Supplementary Note: Stepwise mutation of a nanobody against a DUF3221 domain-containing protein

The target is a DUF3221 domain-containing protein from Sporosarcina, and the chain used may be one domain of it.

Target sequence: MDGRGSYTVSTDIITGVIEIGHDFLKTGQQKKLEKQFPDYALNFKQDGRMVAEPGQSAIIKPKENETKTPAEEGGFVLETSDGSFFVAGGTEGATDYSFPEANQLTVGRRVRVEATGGIAESYPAQGAAKFVEILPDYHPVNAVLSESQAVAKAIQQNTRDFIVIEKVRYEATRSVWILTLNDERMIEIEDR

Starting nanobody (VHH), with residues numbered sequentially along the chain rather than by an antibody scheme: QVQLQESGGGLVQAGGSLRLSCAASGNISSIGSSGWYRQAPGKEREFVAAILSSGITDYADSVKGRFTISRDNAKNTVYLQMNSLKPEDTAVYYCASNFGSYWGQGTQVTVSS

Computed backbone of the complex, before any changes:
Amino acid sequence: MDGRGSYTVSTDIITGVIEIGHDFLKTGQQKKLEKQFPDYALNFKQDGRMVAEPGQSAIIKPKENETKTPAEEGGFVLETSDGSFFVAGGTEGATDYSFPEANQLTVGRRVRVEATGGIAESYPAQGAAKFVEILPDYHPVNAVLSESQAVAKAIQQNTRDFIVIEKVRYEATRSVWILTLNDERMIEIEDR
Amino acid sequence: QVQLQESGGGLVQAGGSLRLSCAASGNISSIGSSGWYRQAPGKEREFVAAILSSGITDYADSVKGRFTISRDNAKNTVYLQMNSLKPEDTAVYYCASNFGSYWGQGTQVTVSS
């Protein structure tokens, strides 16, 4: 195993399948293991992510940049700085992450963060990001703005207040984006 | 844990200048988007100036042209240069950072006529 990470091995007593949980195996490495153990059915399940290879980005891009389906996973990037970013809302708790590539993240975009080590319990929480997965941007069929654009616009229009966005939805009948803040206030962004 | 500490306040005559500093310490790699707010006795806290992580700045109308916000990312410090001070600028000045999640304790600015 030349990858950097951990793995688990288990056996399904009923089926005889050997399940290999891993955080780092690439497809080629999985095929190599299959060749080494031809008498066993191997099932690979990634339980974590690899450490980025030297010279490669720790930002994971989606297959498709946009989706027409409302997103519920991840949290919103609400701020980026040199070496750090702030995420909140959705399925992410409000967290200030250290991350060397933070200035490459887009404010307003949904992300999923894999942290390195523990997260300090505070408000906001504090941690170090190992990887950042950029999720597809929700862009409703009839909308001018995507979800990320609506979030970014809300932040830009509210520079005098510190807003923490928890939820975002598009109301097609009114052509507005409705953003719910962590203090339950609502902000409307016209879809233009 | 992150702490913000304001400094540079004091007593100054009208027309004078002060420079406020807000230094961040603790487990923080960057101070991020930051702002200055002030509260005079018997009044609500009001916005003074902001600087976003992008470098975009914003100012309350009452301070435009007199106050300048700036940031030194290497020192994790935000500054407020206050010129042409008026008695109406008398207040406790607070800094805040990272979407208002960290606030300083405040520094008193008193402008005598």
């Amino acid at each position: 195993m030349d990858g950097r990470g951990s793995y688990t091995v288990s056996t399904d007593i009923i089926t005889g399948v050997i399940e290999i949980g891993h955080d780092f195996l690439k497809t080629g490495q999985q095929k190599k293991l299959e060749k080494q153990f031809p008498d066993y059915a191997l099932n690979f399940k990634q339980d974590g992510r690899m450490v980025a290879e030297p010279g490669q980005s720790a930002i994971i891009k989606p297959k498709e940049n946009e989706t027409k389906t409302p997103a519920e996973e991840g949290g919103f990037v609400l701020e980026t700085s040199d070496g750090s970013f702030f995420v909140a809302g959705g399925t992410e708790g409000a967290t200030d992450y250290s991350f060397p590539e933070a200035n490459q993240l887009t404010v307003g975009r949904r992300v999923r963060v894999e942290a390195t080590g523990g997260i300090a319990e505070s408000y906001p929480a504090q941690g170090a990001a190992k990887f950042v997965e950029i999720l597809p941007d929700y862009h409703p069929v009839n909308a001018v703005l995507s979800e990320s654009q609506a979030v970014a616009k809300a932040i830009q229009q509210n520079t005098r207040d510190f807003i923490v966005i928890e939820k975002v939805r598009y109301e097609a009948t009114r052509s507005v984006w409705i953003l719910t803040l962590n203090d339950e206030r609502m902000i409307e962004i016209e879809d233009r | 844990q992150v702490q913000l500490q304001e400094s540079g306040g004091g007593l100054v005559q009208a027309g004078g200048s002060l420079r406020l500093s807000c230094a961040a310490s603790g487990n923080i790699s960057s101070i991020g988007s930051s702002g200055w707010y002030r509260q005079a006795p018997g009044k609500e806290r009001e916005f003074v100036a902001a600087i976003l992580s992008s470098g975009i700045t914003d100012y309350a109308d009452s301070v435009k042209g007199r106050f300048t916000i700036s940031r030194d990312n290497a020192k994790n410090t935000v500054y407020l240069q206050m010129n042409s001070l008026k008695p109406e600028d008398t207040a406790v000045y607070y800094c805040a950072s990272n979407f208002g999640s960290y606030w300083g304790q405040g520094t008193q600015v008193t402008v005598s006529s």

The structures and binding effects reported here are plausible, but all are computed predictions and none has been measured.

1. The first step introduces Y102D into the starting design, which serves as the best design so far. The affinity of the Y102D variant, set against that design, is predicted to come out far behind. Tyr102 lies in CDR3 of the binder and packs on Pro124 of the target. With Asp102 the model settles on no reliable placement, so there are no new contacts to compare. A likely reason is that a small, charged side chain is a poor substitute for an aromatic ring against proline. The starting design is kept.

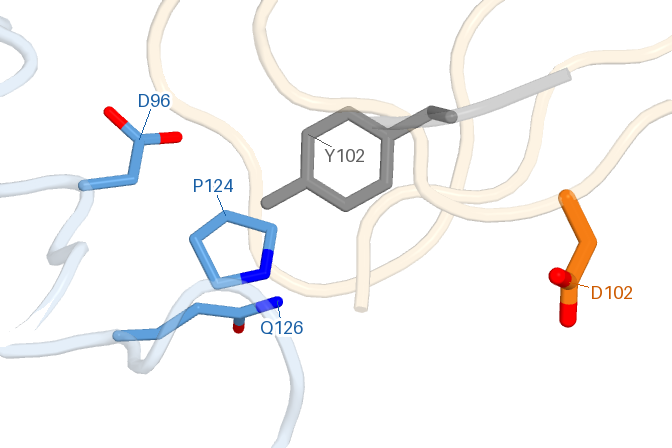
Close-up of Y102D, with the old side chain in gray, the new one in orange and target residues Asp96, Pro124 and Gln126 in blue; the variant is laid onto the earlier design's pose. These views use one predicted model apiece and draw its polar contacts as dashes; the text goes by what most predictions agree on, which may be fewer bonds.

2. This step combines S101V + Y102M, neighbouring mutations in CDR3. Under the S101V + Y102M variant, interaction with the target is predicted to be essentially unaffected. Ser101 and Tyr102 of the binder both pack on target Pro124. Met102 keeps that contact, while Val101 extends to Phe86 and Tyr123 as well as Pro124. Elsewhere, the side chains of binder Ser29 and Asn98 lose their hydrogen bonds to the Gly83 backbone and to Glu79. The added nonpolar contact may roughly offset these losses. The pair is not carried forward.

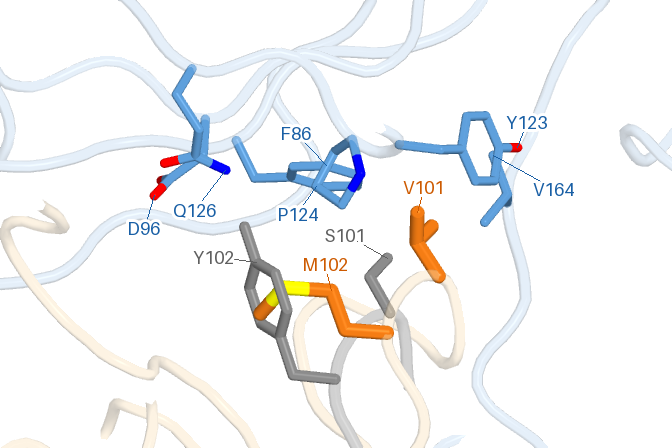
Close-up of S101V + Y102M, with target residues Phe86, Asp96, Tyr123, Pro124, Gln126 and Val164.

3. The mutation here is S33V, in CDR1. In the presence of S33V, binding to the target is predicted to be greatly diminished. Ser33 of the binder forms a hydrogen bond to target Glu79 through its backbone. No dependable pose is found for Val33. Valine also has a backbone, so the listed contact alone does not explain the drop; a nonpolar side chain beside an acidic residue may be part of it. The best design so far is unchanged.

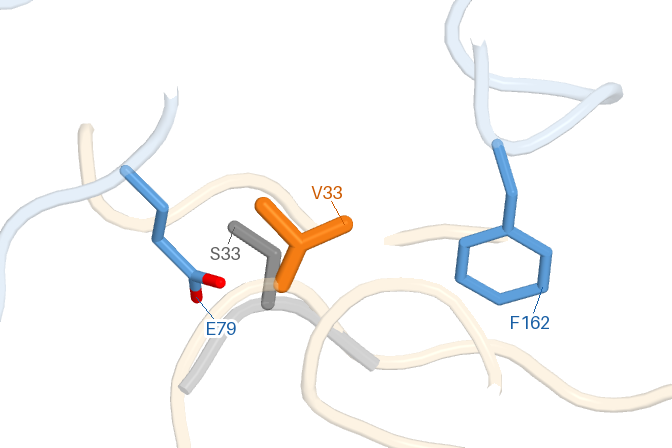
Close-up of S33V, with target residues Glu79 and Phe162.

4. This step introduces N98K, in CDR3. With N98K, the binder is predicted to rank above the best design so far. Asn98 makes a hydrogen bond to target Glu79. Lys98 instead forms salt bridges with Glu79 and Asp96, packs on Asp96 and hydrogen-bonds to Ser84, although binder Phe99 gives up its packing on target Phe162. The gain plausibly comes from placing a positive charge beside acidic residues. N98K is carried forward.

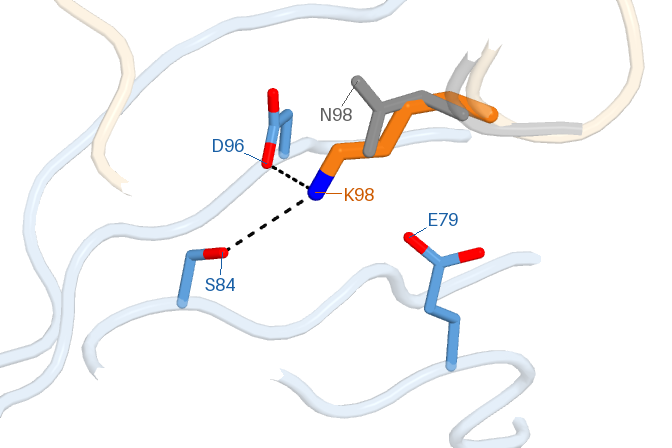
Close-up of N98K, with target residues Glu79, Ser84 and Asp96.

5. This step combines S33R in CDR1 with S101I in CDR3. The affinity of the S33R + S101I variant, set against the best design so far, is predicted to come out far behind. Ser33 contacts target Glu79 through both backbone and side chain. Arg33 keeps the backbone bond, but its side chain turns to the backbones of Asn158, Thr159 and Asp161 and packs on Thr159 and Phe162. Ile101 packs on Phe86, Tyr123 and Pro124, where Ser101 met only Pro124. Binder Ser53 gains a hydrogen bond to Glu79 and Phe99 regains Phe162, while Lys98 loses its salt bridge with Glu79 and Trp103 its packing on Phe162. The lost salt bridge may contribute, but the contacts do not account for so large a drop. Neither mutation is kept.

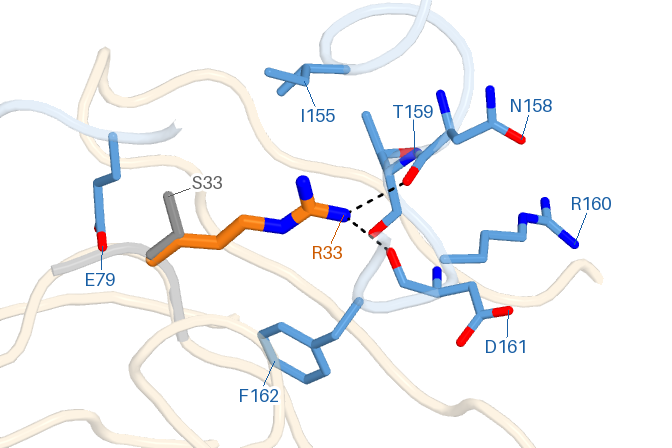
Close-up of S33R, with target residues Glu79, Ile155, Asn158, Thr159, Arg160, Asp161 and Phe162.

6. This step joins N27L + G32Y in CDR1 with F99L in CDR3. Under the N27L + G32Y + F99L variant, interaction with the target is predicted to be favoured. The binder's pose shifts. Asn27 sits only at the edge of target Gln126, whereas Leu27 packs on it and adds a backbone hydrogen bond. Gly32 makes only slight contact with Glu79 and Ser81; Tyr32 packs across Glu79, Thr80, Ser81, Ser84, Phe85, Phe86 and Asp96, with hydrogen bonds to Ser84, Asp96 and the Phe85 backbone. Phe99 packs on Leu78, Glu79, Phe86 and Ile155, and Leu99 on Phe86 and Pro124. Binder Ser29 exchanges the Gly83 backbone for Asp96, and Tyr37 gains the Arg160 backbone, while Ser53 loses the Thr80 backbone. Tyr32 may matter because it offers both a ring and a hydroxyl to a mixed surface, but the mutations arrive together and the credit cannot be divided. All are carried forward.

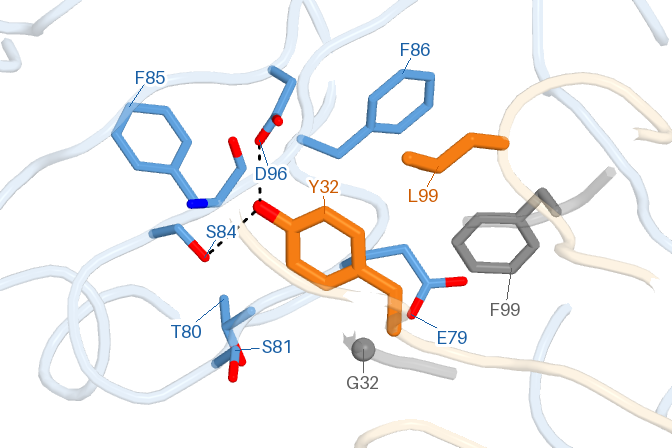
Close-up of G32Y and F99L, with target residues Glu79, Thr80, Ser81, Ser84, Phe85, Phe86 and Asp96.

7. The mutation here is K98G, in CDR3. In the presence of K98G, binding to the target is predicted to be diminished. In the shifted pose, Lys98 of the binder packs on target Phe162, whereas Gly98 merely approaches Phe86. Binder Ser30 gains a hydrogen bond to Ser84 and Leu99 gains packing on Leu78 and Glu79, but Ser29 loses its backbone bond to Asp96. Glycine has no side chain with which to cover Phe162, which may explain the decline. Lys98 stays.

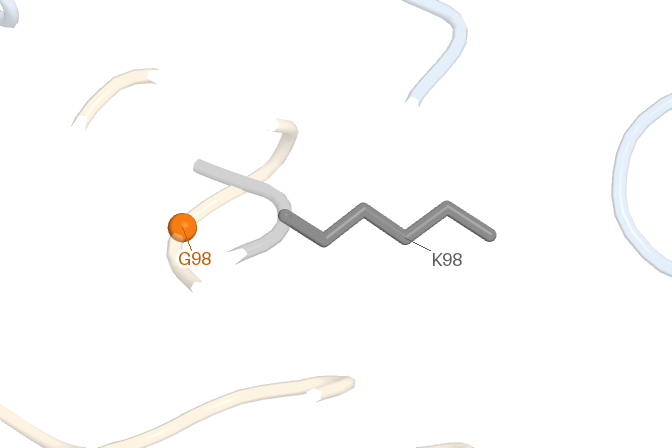
Close-up of K98G, with the old binder laid onto the new pose and no target residue near enough to be drawn.

8. This step combines D58R in CDR2 with K98E in CDR3. With D58R + K98E, the binder is predicted to rank far below the best design so far. Asp58 forms a salt bridge with target Arg160, hydrogen-bonds to Thr159 and packs on both, while Lys98 packs on Phe162. Neither replacement is placed with confidence. Arg58 would bring a positive charge to the positively charged Arg160, a probable source of trouble, though the pairing leaves each mutation's share open. Both are dropped.

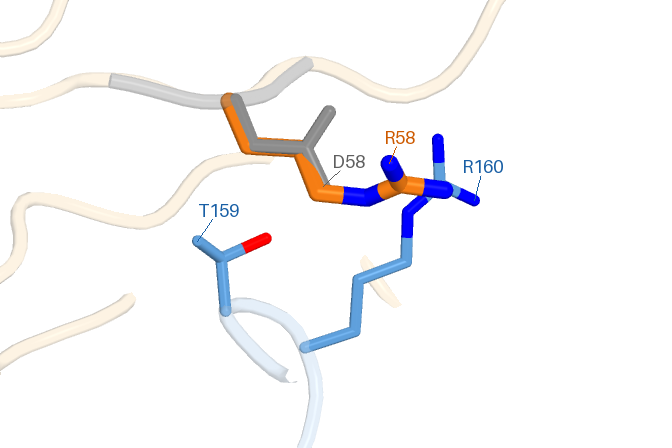
Close-up of D58R, with the variant laid onto the earlier design's pose and target residues Thr159 and Arg160.

9. This step combines I28S in CDR1 with L99Y in CDR3. The affinity of the I28S + L99Y variant, set against the best design so far, is predicted to come out behind. Ile28 lies at the margin of target Asp96 and Gln126; Ser28 hydrogen-bonds to Gln126. Leu99 packs on Phe86 and Pro124, whereas Tyr99 leaves Pro124 and packs on Leu78, Glu79, Phe86, Ile163 and Val164. The backbones of binder Leu27 and Ser29 lose their bonds to Gln126 and Asp96. Those losses may outweigh the wider packing, but the mutations are not separated. The best design so far stands.

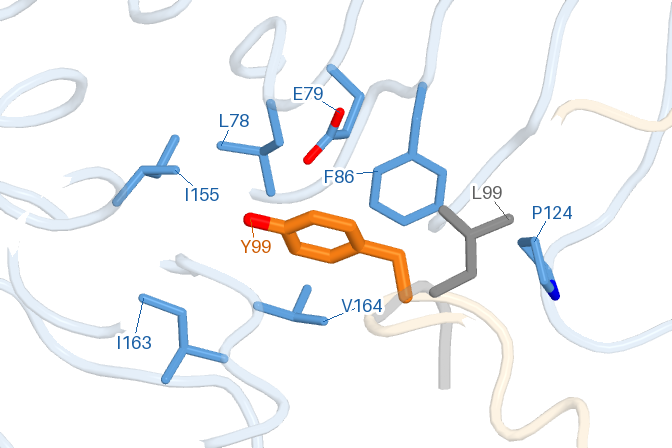
Close-up of L99Y, with target residues Leu78, Glu79, Phe86, Pro124, Ile155, Ile163 and Val164.

10. This step places arginine at two positions, Y32R + L99R. Under the Y32R + L99R variant, interaction with the target is predicted to be strongly disfavoured. Tyr32 of the binder holds the broad set of contacts from Glu79 to Asp96 described in step 6, and Leu99 packs on target Phe86 and Pro124. Neither arginine is given a trustworthy position. A charged side chain probably suits the nonpolar surroundings of Leu99 poorly, although the pair does not show which mutation does more harm. Neither is retained.

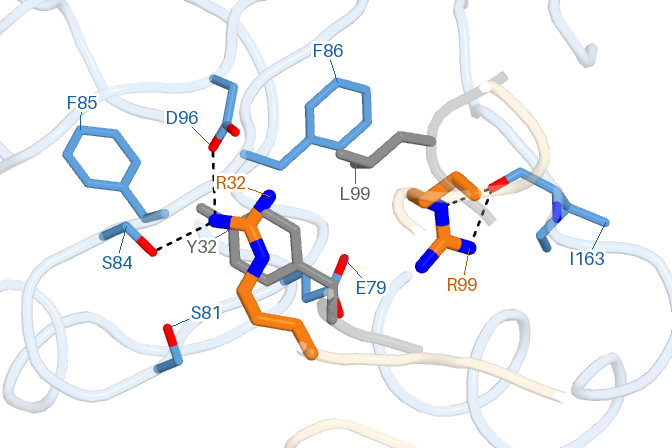
Close-up of Y32R + L99R, with target residues Glu79, Ser81, Ser84, Phe85, Phe86, Asp96 and Ile163.

11. This step combines Y32R + S33G, adjacent in CDR1. In the presence of Y32R + S33G, binding to the target is predicted to be greatly diminished. Tyr32 again gives up its packing and hydrogen bonds, and Ser33 its side-chain hydrogen bond to target Glu79. The model offers no reliable pose for either new residue. Glycine cannot replace a side-chain hydrogen bond, which may add to the loss, but the effects remain entangled. The best design so far is unchanged.

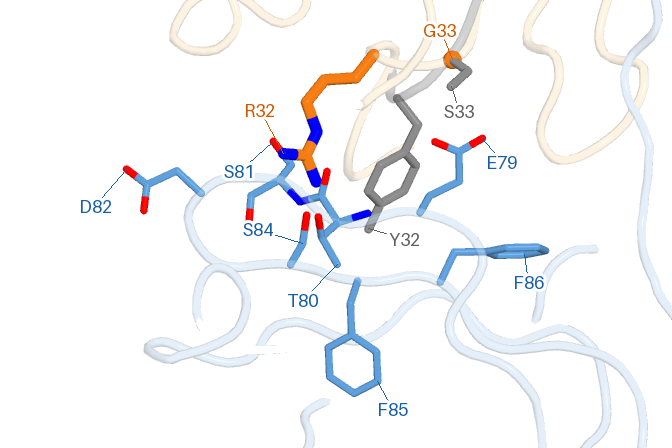
Close-up of Y32R + S33G, with the variant laid onto the earlier design's pose and target residues Glu79, Thr80, Ser81, Asp82, Ser84, Phe85 and Phe86.

12. This step combines S33A, D58S and L99F, one mutation in each CDR. With S33A + D58S + L99F, the binder is predicted to rank far below the best design so far. Ser33 hydrogen-bonds to target Glu79, Asp58 engages Thr159 and Arg160, and Leu99 packs on Phe86 and Pro124. None of the replacements is confidently placed. Uncharged Ser58 cannot form the salt bridge with Arg160, a plausible part of the penalty, but no single mutation can be blamed. All are set aside.

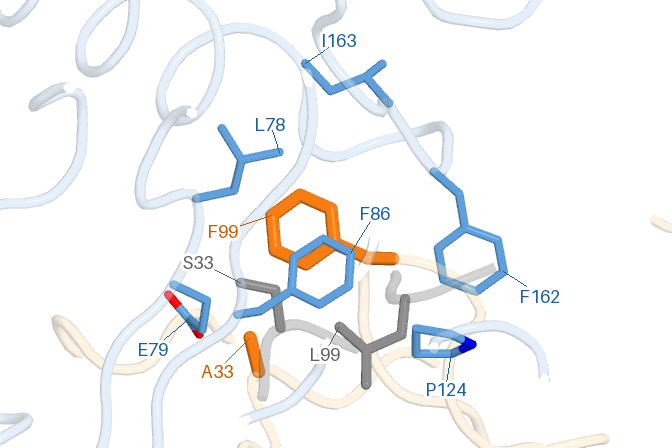
Close-up of S33A and L99F, with target residues Leu78, Glu79, Phe86, Pro124, Phe162 and Ile163.

13. This step combines S101P + Y102L in CDR3. The affinity of the S101P + Y102L variant, set against the best design so far, is predicted to come out ahead. In the current pose Ser101 has no lasting contact with the target, while Pro101 packs on Phe162. Tyr102 packs on Tyr123 and Pro124 and hydrogen-bonds to the Tyr123 backbone; Leu102 keeps only marginal contact with them. The backbone of binder Leu99 gains a hydrogen bond to Tyr123. Nonpolar packing of Pro101 on the aromatic Phe162 may account for the gain, though the mutations are not tested apart. Both are carried forward.

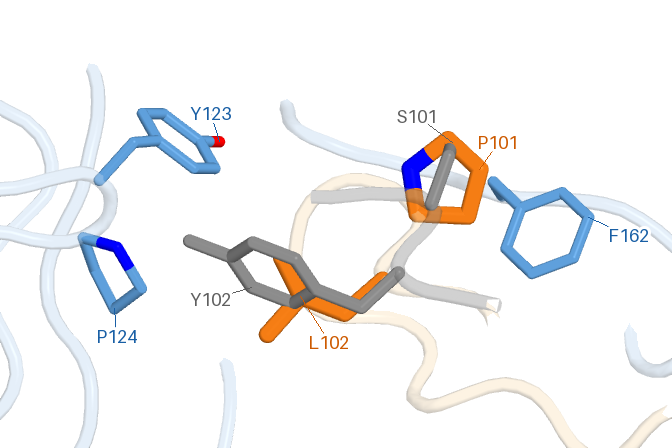
Close-up of S101P + Y102L, with target residues Tyr123, Pro124 and Phe162.

14. This step combines I28T + Y32R in CDR1. Under the I28T + Y32R variant, interaction with the target is predicted to be strongly disfavoured. Thr28 hydrogen-bonds to target Gln126 through backbone and side chain, where Ile28 makes only slight contact. Arg32 forms salt bridges with Glu79 and Asp96 and a hydrogen bond to Ser84, but loses Tyr32's packing on Thr80, Phe85 and Phe86. Binder Ser30, Ile56 and Asp58 also lose contacts with Ser81, Gln156 and Thr159. Matching charge apparently does not make up for the missing aromatic ring. Neither mutation is kept.

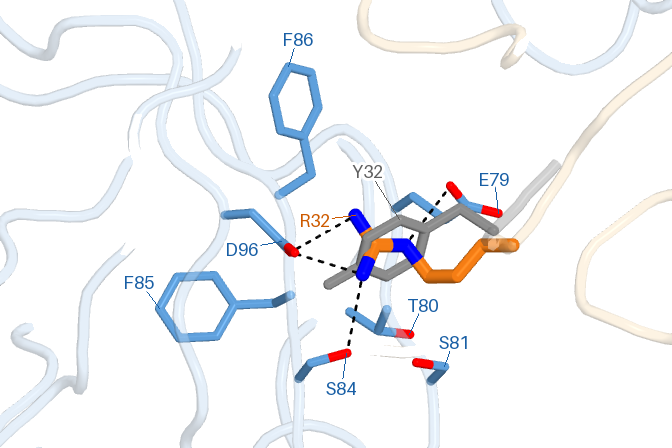
Close-up of Y32R, with target residues Glu79, Thr80, Ser81, Ser84, Phe85, Phe86 and Asp96.

15. This step combines Y32L in CDR1 with S97A in CDR3. In the presence of Y32L + S97A, binding to the target is predicted to be greatly diminished. Leu32 packs only on target Glu79, and its side chain cannot form Tyr32's hydrogen bonds. Ser97 only grazes Phe162, and Ala97 has no steady contact. Binder Gly26 and Ile28 gain backbone hydrogen bonds to Gln126, while Leu99 loses its own to Tyr123. The polar part of Tyr32 may be what leucine lacks most, though S97A is also present. The best design so far stands.

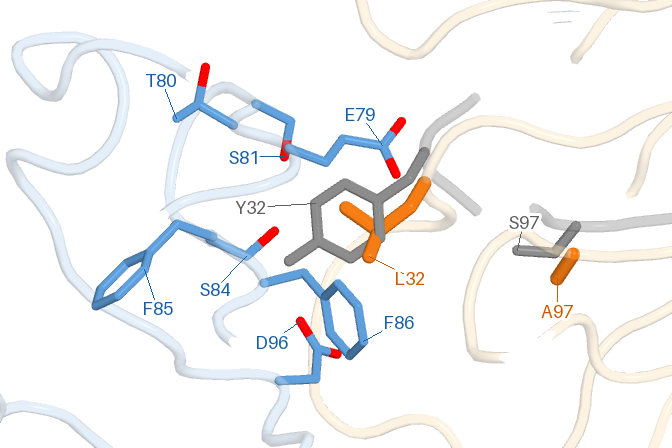
Close-up of Y32L + S97A, with target residues Glu79, Thr80, Ser81, Ser84, Phe85, Phe86 and Asp96.

16. The mutation here is Y32W, on its own. With Y32W, the binder is predicted to rank far below the best design so far. Trp32 keeps only a marginal contact with target Glu79, and Tyr32's other packing and hydrogen bonds vanish. New contacts from binder Gly26 and Ile28 to Gln126 do not compensate. Aromaticity alone is evidently not enough here; tryptophan is larger and lacks the hydroxyl, which may be why it fails to settle. Tyr32 stays.

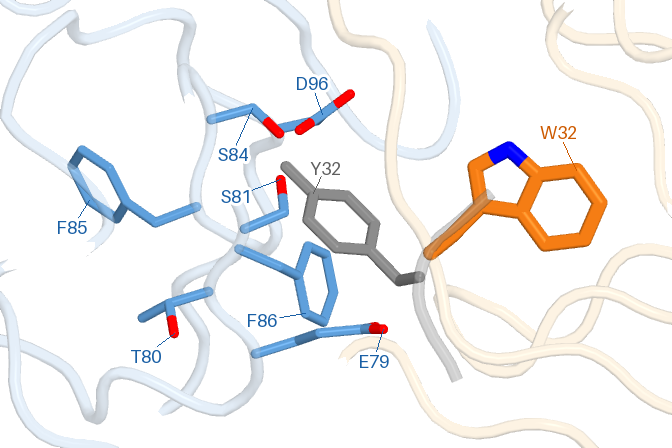
Close-up of Y32W, with target residues Glu79, Thr80, Ser81, Ser84, Phe85, Phe86 and Asp96.

17. This step combines Y32N in CDR1, L52I in CDR2 and P101I in CDR3. The affinity of the Y32N + L52I + P101I variant, set against the best design so far, is predicted to come out far behind. The pose shifts. Asn32 packs on target Ser81 and hydrogen-bonds to the Thr80 backbone, far less than Tyr32 offers. Ile52 packs on Thr159 just as Leu52 does, and Ile101 leaves Phe162 for Phe86, Tyr123 and Val164. Lys98 gains a salt bridge with Glu79, while Ser29 loses its side-chain bond to Asp96. The small, non-aromatic Asn32 is a likely contributor, but the trio cannot be untangled. None is retained.

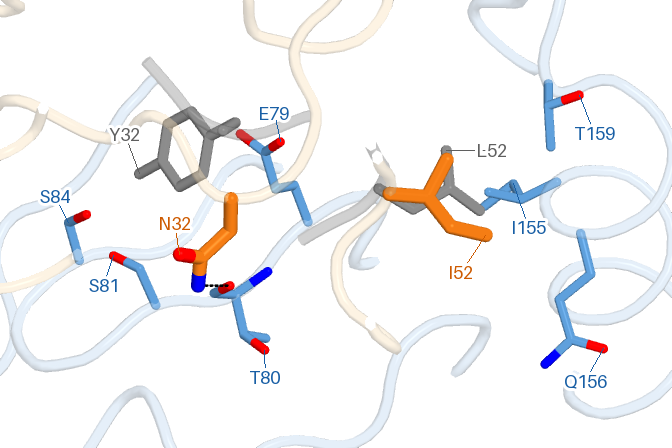
Close-up of Y32N and L52I, with target residues Glu79, Thr80, Ser81, Ser84, Ile155, Gln156 and Thr159.

18. The mutation here is P101W, in CDR3. Under the P101W variant, interaction with the target is predicted to be disfavoured. Pro101 packs on target Phe162, whereas Trp101 only skims Val164 and Asn182. Binder Lys98 also leaves Phe162, packing on Thr159 and pairing backbone to backbone with Ile163, and Leu99 loses its backbone bond to Tyr123. The bulk of tryptophan may prevent it from taking proline's place. Pro101 stays.

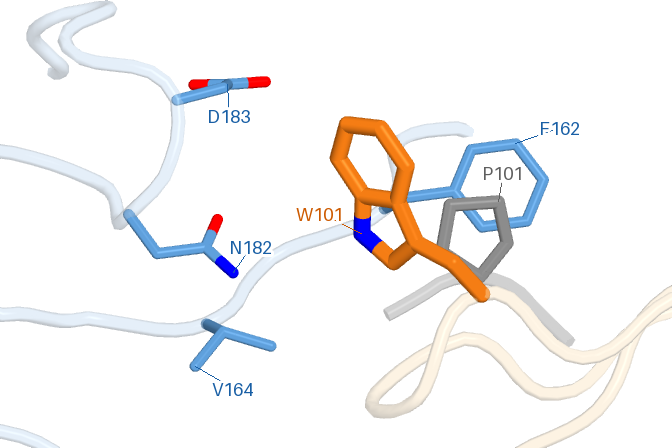
Close-up of P101W, with the old binder laid onto the new pose and target residues Phe162, Val164, Asn182 and Asp183.

The best design overall is the one reached in step 13, carrying N27L + G32Y + N98K + F99L + S101P + Y102L. It is predicted to bind far better than the starting design.

Final nanobody sequence: QVQLQESGGGLVQAGGSLRLSCAASGLISSIYSSGWYRQAPGKEREFVAAILSSGITDYADSVKGRFTISRDNAKNTVYLQMNSLKPEDTAVYYCASKLGPLWGQGTQVTVSS

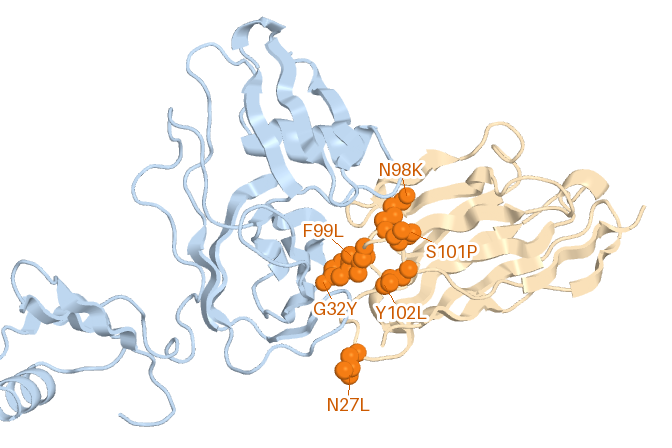
The whole final complex, with the target in pale blue, the binder in pale orange and the side chains that differ from the start as orange spheres.

Taken together, the predictions favor a binder that meets this target with a tyrosine at position 32, facing the mixed polar and aromatic surface from Glu79 to Asp96. Tryptophan fails there on its own, and arginine, leucine and asparagine fail in combinations. Position 33 favors a small, hydrogen-bonding serine beside Glu79: valine alone is strongly disfavoured, and arginine, glycine and alanine do badly in company. Position 58 appears to need an acidic side chain for Arg160, since arginine and serine both accompany large losses, though never alone. At position 98, lysine is favoured over both asparagine and glycine in single changes, even though its contacts vary with the pose; glutamate fares badly alongside D58R. Position 99 seems suited to leucine against Phe86 and Pro124, but every mutation there came with others. Position 101 favors a compact, nonpolar proline on Phe162 over bulky tryptophan. Position 102 tolerates methionine or leucine in combination, but aspartate is best avoided. The framework residues Tyr37, Phe47 and Trp103 also touch Arg160 or Phe162, and their roles remain untested.